The target is a Mov34/MPN/PAD-1 family protein from Oscillochloris.

Target sequence: MIRLAPHLAAEIARHAEATYPEECVGWLLGQFDGDTKIVQAVVAVPNRSTGDRRTQFRLDPHDYLQVDRQARSLGMEVVGCYHSHPNAPAHPSSHDRYGAAGGGPSFSFLIQALWAGRATTLQAWYRPDHEADFVAEALL

Starting minibinder: SEAEREILPLAEFLFFMLGLDPEEPEEELRFAREFFRERGIRGSEDLSDEEVSEVMRGVAEMR

Predicted starting complex, target first:
Amino acid sequence: MIRLAPHLAAEIARHAEATYPEECVGWLLGQFDGDTKIVQAVVAVPNRSTGDRRTQFRLDPHDYLQVDRQARSLGMEVVGCYHSHPNAPAHPSSHDRYGAAGGGPSFSFLIQALWAGRATTLQAWYRPDHEADFVAEALL
Amino acid sequence: SEAEREILPLAEFLFFMLGLDPEEPEEELRFAREFFRERGIRGSEDLSDEEVSEVMRGVAEMR
């Protein structure tokens, strides 16, 4: 499961609303407590997509390295990422499934749905292994 | 190995981050895994910005 304090959920929602109608993306930083991910910070990063694929996000691996180094210096780990779905449900799309060929139970994918520019459902997903499809994760 | 288990298989995670085109994901993933293995890269803490740029160029050349 993954724990996300209300103020962190609000940060994700604000980022998603500010980026609407484009997809936003960011990192989840925190700690593992057994199988539970405890989110301690969220880090917004630019959506590096350059095409007219507004239903797709792209991350910059250099942004990842910077965030990962910062997390380690603060005693945290990257425990997942988030992105938004403008006017779409908080379910992994076919692109999300294909573009997320990596992953496993130690990495959470949060999806923030928006409807008419307002953040709505936030759902968590994980993959049981790098070959499995996404499974819904308890978000507390 | 704890870091490996916690961070996920690096090649697969970076495949996601690199925005790799799904047309040939197995070949691109194999390339990235070999790239990391040859350089002794076991996790993101072992990566430099230059190595990330280099693996991105290698993937781009396969497309």

Every structure and every effect on binding here is a computed prediction, not a measurement.

## Design 1

What does F13→L do in the binder's first helix? The design is predicted to bind worse. Neither it nor the starting binder docks convincingly, so no contact explains the difference. The start remains the working design.

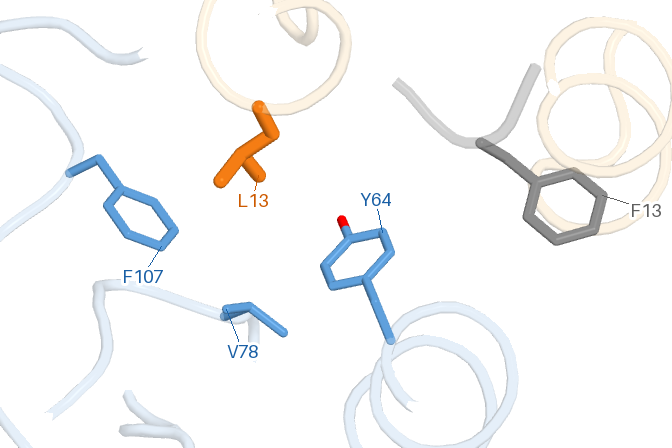
F13→L by target Y64 and F107, the old binder overlaid on the new pose, with the old side chain gray, the new orange and target residues blue. In every panel, a dashed line is a polar contact in that particular model; a bond that most other predictions lack is treated as absent in the text.

## Design 2

What if L18→D puts a charge in that helix? Predicted affinity is about the same. Placement stays uncertain, and the leucine is retained.

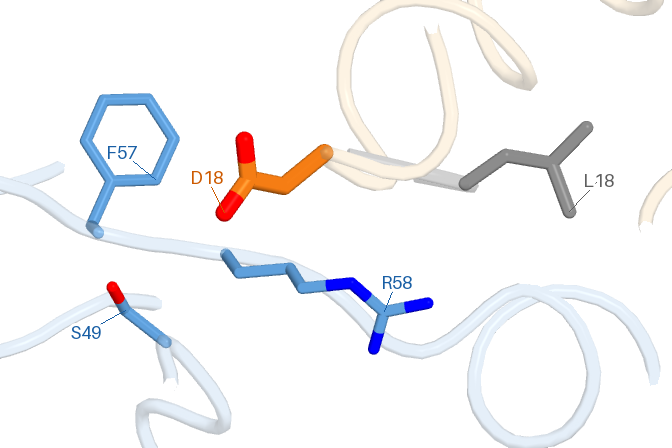
L18→D by target F57 and R58, the old binder overlaid on the new pose.

## Design 3

How do F15→I in the first helix and R33→F in the second fare? The pair is computed to be unfavorable. One aromatic ring goes and another arrives, but without a reliable pose neither can be blamed. Both are dropped.

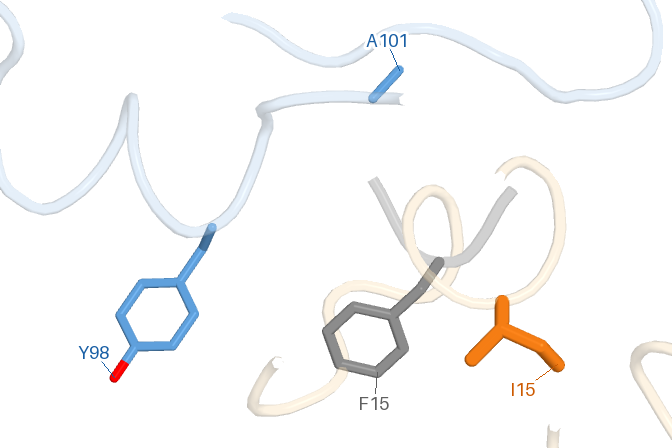
F15→I by target Y98 and A101.

## Design 4

What about R5→E in the first helix, with P25→N and E45→A in loops? This design is expected to be a weaker binder. It too lacks a settled interface, and the start stands.

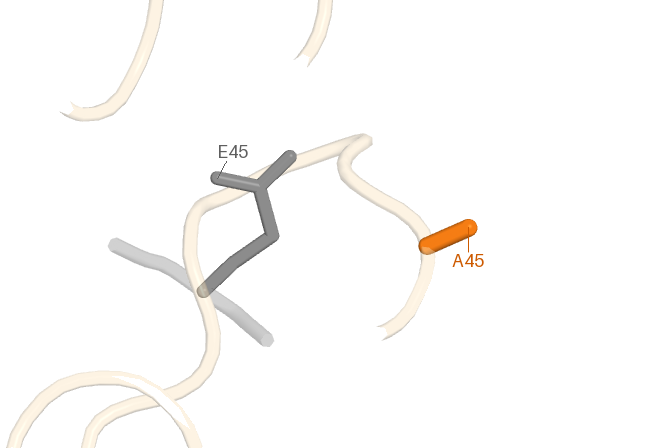
E45→A, the old binder overlaid on the new pose, with no target residue close enough to draw.

## Design 5

Does it matter if M17→F swaps a flexible first-helix side chain for a ring? Predicted binding hardly changes. No dependable pose emerges, and methionine stays.

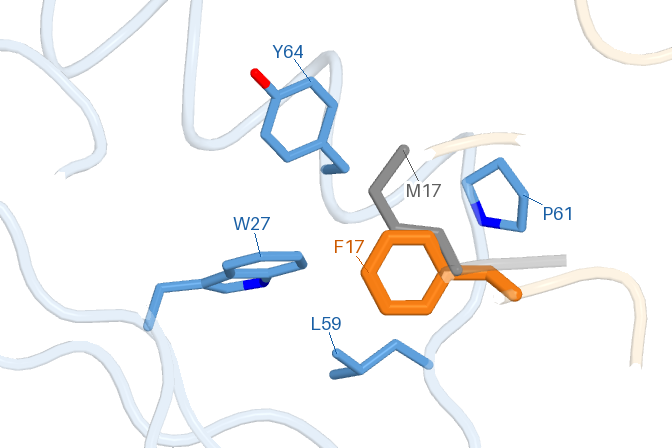
M17→F by target W27, L59, P61 and Y64.

## Design 6

What follows from E6→Y, early in the same helix? Predicted affinity is lower. With docking still unresolved, the cause is unclear, and the replacement is discarded.

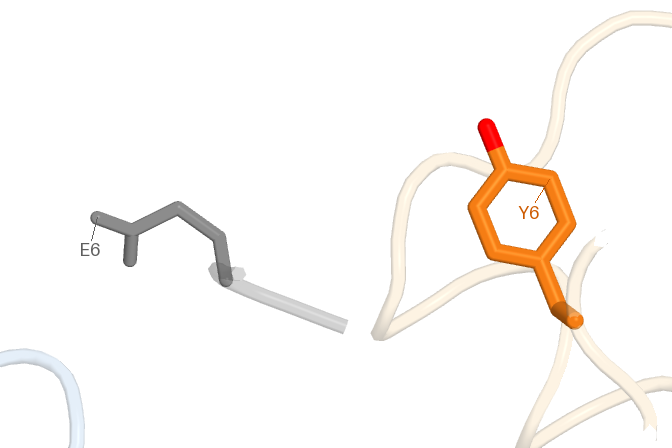
E6→Y, the old binder overlaid on the new pose, with no target residue close enough to draw.

## Design 7

How does the loop after that helix take G19→L? The replacement is predicted to be damaging and is left behind. Glycine allows turns that leucine resists, which may matter, though there is no trustworthy pose to check.

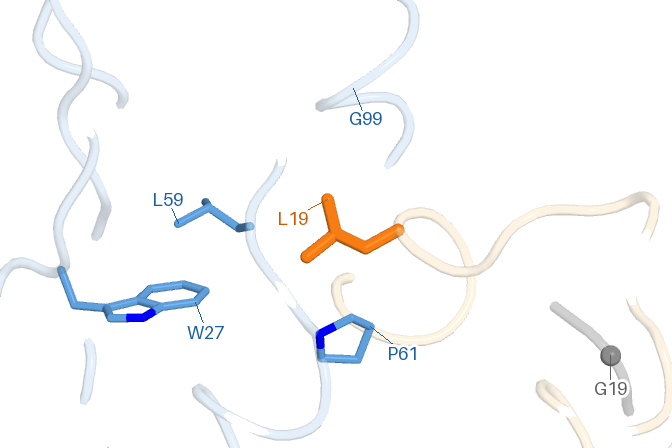
G19→L by target W27, L59 and P61, the old binder overlaid on the new pose.

## Design 8

What happens when M17→L accompanies the loop replacement L47→V? The design is predicted to bind worse. Both positions stay hydrophobic, and the uncertain docking offers no explanation. The working design is unchanged.

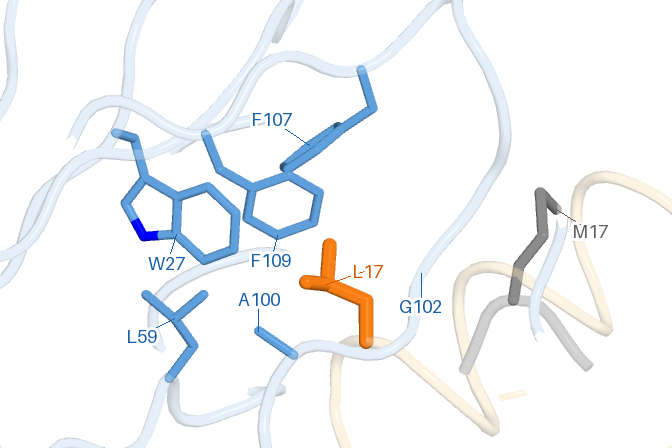
M17→L by target W27, L59 and F109, the old binder overlaid on the new pose.

## Design 9

What does reversing a loop charge with E45→K do? This is expected to be a much stronger binder, and it becomes the working design. A credible pose appears, with K45 resting against target R72.

Two positive side chains make no salt bridge, so that contact hardly explains the gain. Lysine may suit the nearby target D68 better than glutamate does. Simply removing the charge brings no predicted gain in design 4, although other replacements cloud that comparison.

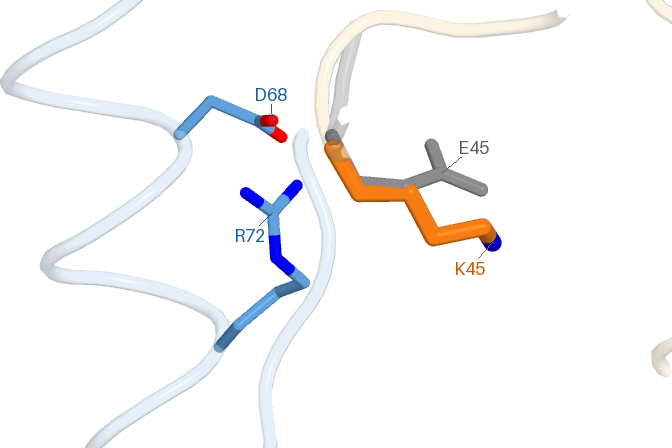
E45→K by target D68 and R72.

## Design 10

What comes of E12→F and F16→Q in the first helix, plus E23→Q in a loop? Predicted affinity is far lower, and all three are rejected. The binder no longer docks reliably.

Beforehand, E12 only grazes target G102 and E23 has no steady partner, while F16 lies against target L59, G99 and F109. Polar glutamine plausibly suits that hydrophobic patch poorly, but the replacement at 12 could also be responsible.

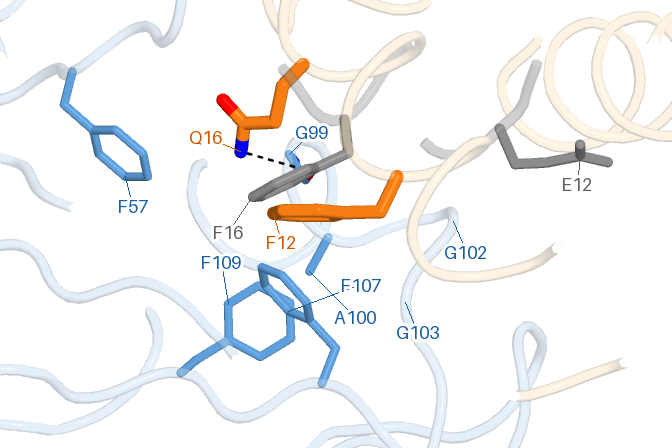
F16→Q and E12→F by target F57, G99, G102 and F109.

## Design 11

How do S44→P in the loop and V52→L in the third helix work together? The pair is computed to be favorable and joins the working design. S44's hydrogen bonds to target Y64 and D68 give way to proline packing against both. L52 meets target P61, H62 and L65, just as valine does.

Elsewhere, binder F16 reaches target F57, while binder L8 leaves target G102. A stiffer loop or a fuller hydrophobic fit could account for the gain.

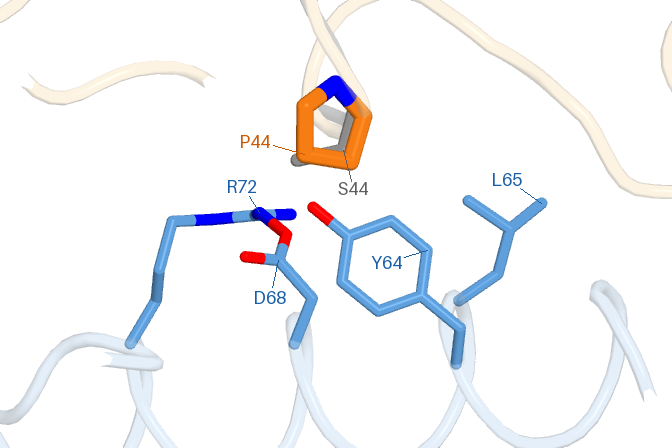
S44→P by target Y64, L65, D68 and R72.

## Design 12

What is the effect of E12→T alone? The design is predicted to bind much worse, so glutamate stays. E12 merely brushes target G99 and A101, whereas threonine packs against target F107.

Meanwhile binder F13 loses F107, and two hydrogen bonds disappear: binder M17 to target L59, backbone to backbone, and the binder L18 backbone to target R58. Binder M17 picks up target D60. The new contact seems to come at the price of shifting the helix.

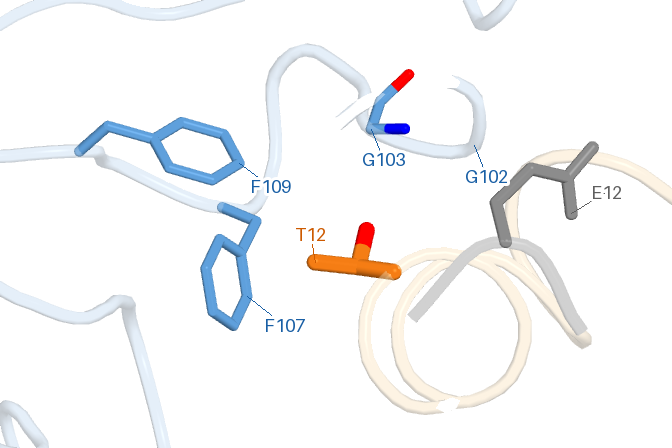
E12→T by target G102, F107 and F109, the old binder overlaid on the new pose.

## Design 13

What if L8→F and F13→L in the first helix are combined with L47→I in the loop? Predicted affinity is higher, and all three are carried forward. Position 8 gives up a faint touch on target G103. L13 keeps target Y64 and F107 but loses W27 and G102, and I47 retains target L65.

Binder F16 gains a backbone hydrogen bond with target G99, perhaps because the helix sits differently. F13→L alone is predicted to hurt in design 1, so either the new background or its companions make the difference.

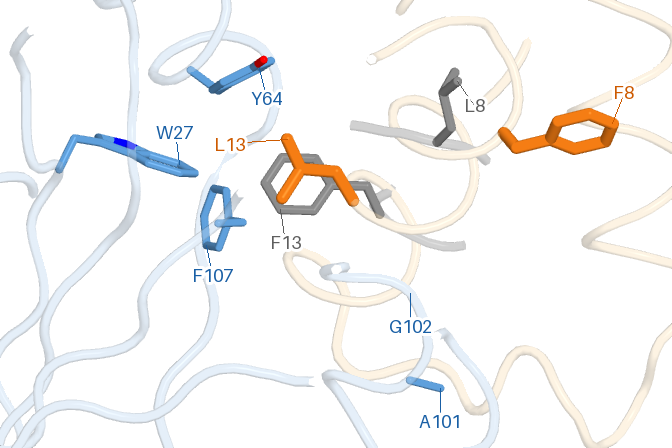
F13→L and L8→F by target W27, Y64, G102 and F107.

## Design 14

Where do S1→P at the terminus, P44→A in the loop and D49→A in the third helix lead? The set is computed to be unfavorable and is not kept. Position 1 has no steady contact either way, and A44 still meets target Y64 and D68.

D49, however, hydrogen-bonds to target H62 and forms a salt bridge with target R69; alanine keeps only a backbone bond to H62. Losing the charge pair is a plausible cause, though binder F16 also loses its bond to target G99.

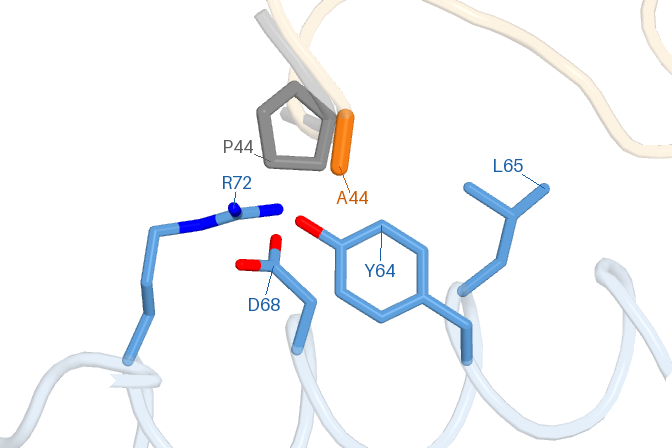
P44→A by target Y64, L65, D68 and R72.

## Design 15

How do E12→L and the second-helix replacement R33→E fare? The result is expected to be a far weaker binder, and both are dropped. Position 33 stays off the interface. L12 trades glutamate's light touches on target G102 and H130 for packing on F107 and F109.

Other first-helix contacts rearrange: L13 moves from target F107 to P61, L14 loses P61, and M17 loses its backbone bond to target L59. The echo of design 12 suggests that drawing position 12 onto F107 misaligns the helix.

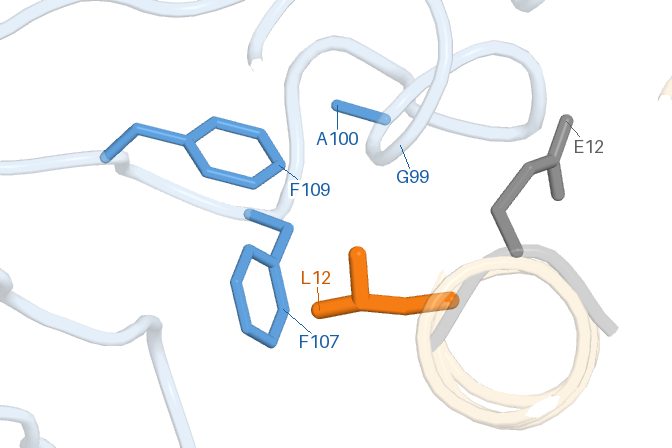
E12→L by target G99, F107 and F109, the old binder overlaid on the new pose.

## Design 16

What do E2→Q in the first helix and L52→E in the third bring? They are predicted to be severely damaging, and the working design stands. No reliable pose survives. E2 has no steady partner to lose, while L52 covers target P61, H62 and L65, so a charge on that largely nonpolar surface is the likelier cause.

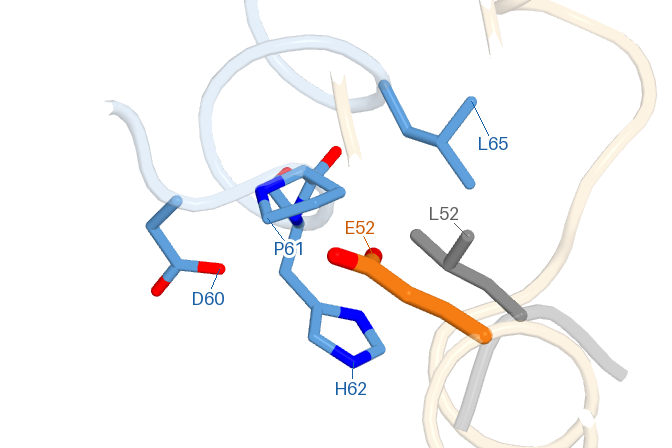
L52→E by target P61, H62 and L65, the variant overlaid on the earlier design's pose.

## Design 17

What about P9→R in the first helix, with P25→N and S48→T in loops? Predicted affinity is much higher, making this the working design. R9 packs against target G102, which proline only skims. Position 25 stays clear of the target, and T48 brushes target L65 but no longer R69.

Binder F8 gains target H130, while binder F16 loses target A100 and the bond to G99, which therefore looks dispensable. Removing a helix-disrupting proline may help, but no replacement is isolated here.

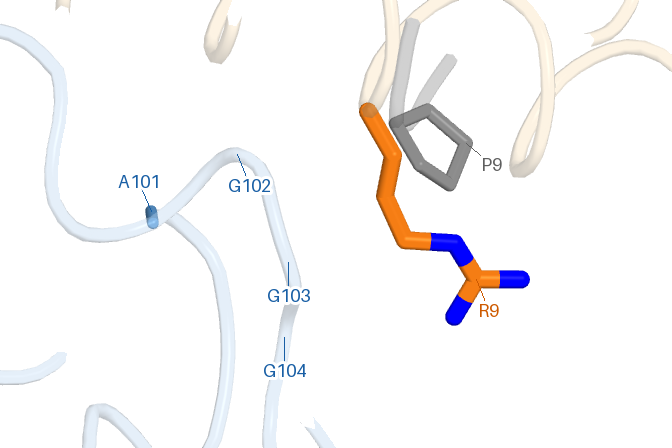
P9→R by target A101, G102, G103 and G104.

## Design 18

What happens with R9→N and F16→S, both in the first helix? The design is predicted to bind worse, and neither is adopted. N9 scarcely reaches target G102. F16's packing on target F57, L59, C81, G99 and F109 gives way to a serine hydrogen bond with the G99 backbone.

Binder D21 gains a hydrogen bond to target Y98, and the binder L18 backbone loses its bond to target R58. The new polar contacts apparently cannot repay the lost packing.

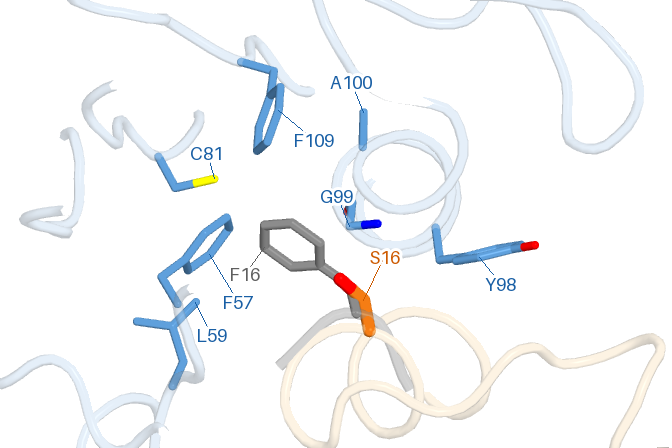
F16→S by target F57, L59, C81, G99 and F109.

## What the target asks for

Design 17 is the best overall, with a confidently modelled interface and far higher predicted affinity than the start.

Its sequence: SEAEREIFRLAELLFFMLGLDPEENEEELRFAREFFRERGIRGPKDITDEELSEVMRGVAEMR

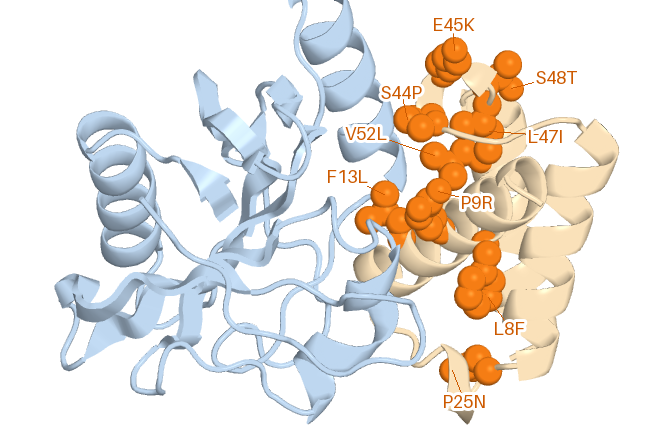
The final complex, target pale blue and binder pale orange, with side chains that differ from the start as orange spheres.

In the binder's first helix, the predictions favor a large hydrophobic residue at 16, filling the patch around target F57, L59 and F109. M17 lies against target W27, L59, P61 and Y64, and backbone hydrogen bonds join it to L59 and binder L18 to target R58. Binder L13 covers target Y64 and F107, while binder F8 and R9 reach target H130 and G102, respectively.

Along the target helix from P61 to R72, the predictions favor nonpolar binder residues at 44, 47 and 52, with an acid at 49 facing target H62 and R69. Lysine at binder position 45 gives the only predicted gain traced to a single replacement, although it has no steady contact in the final model.

The computed results argue against polar residues at binder position 16, a charge at 52, and replacing E12 with side chains that take over target F107. Most of these lessons come from combined replacements and remain inferences.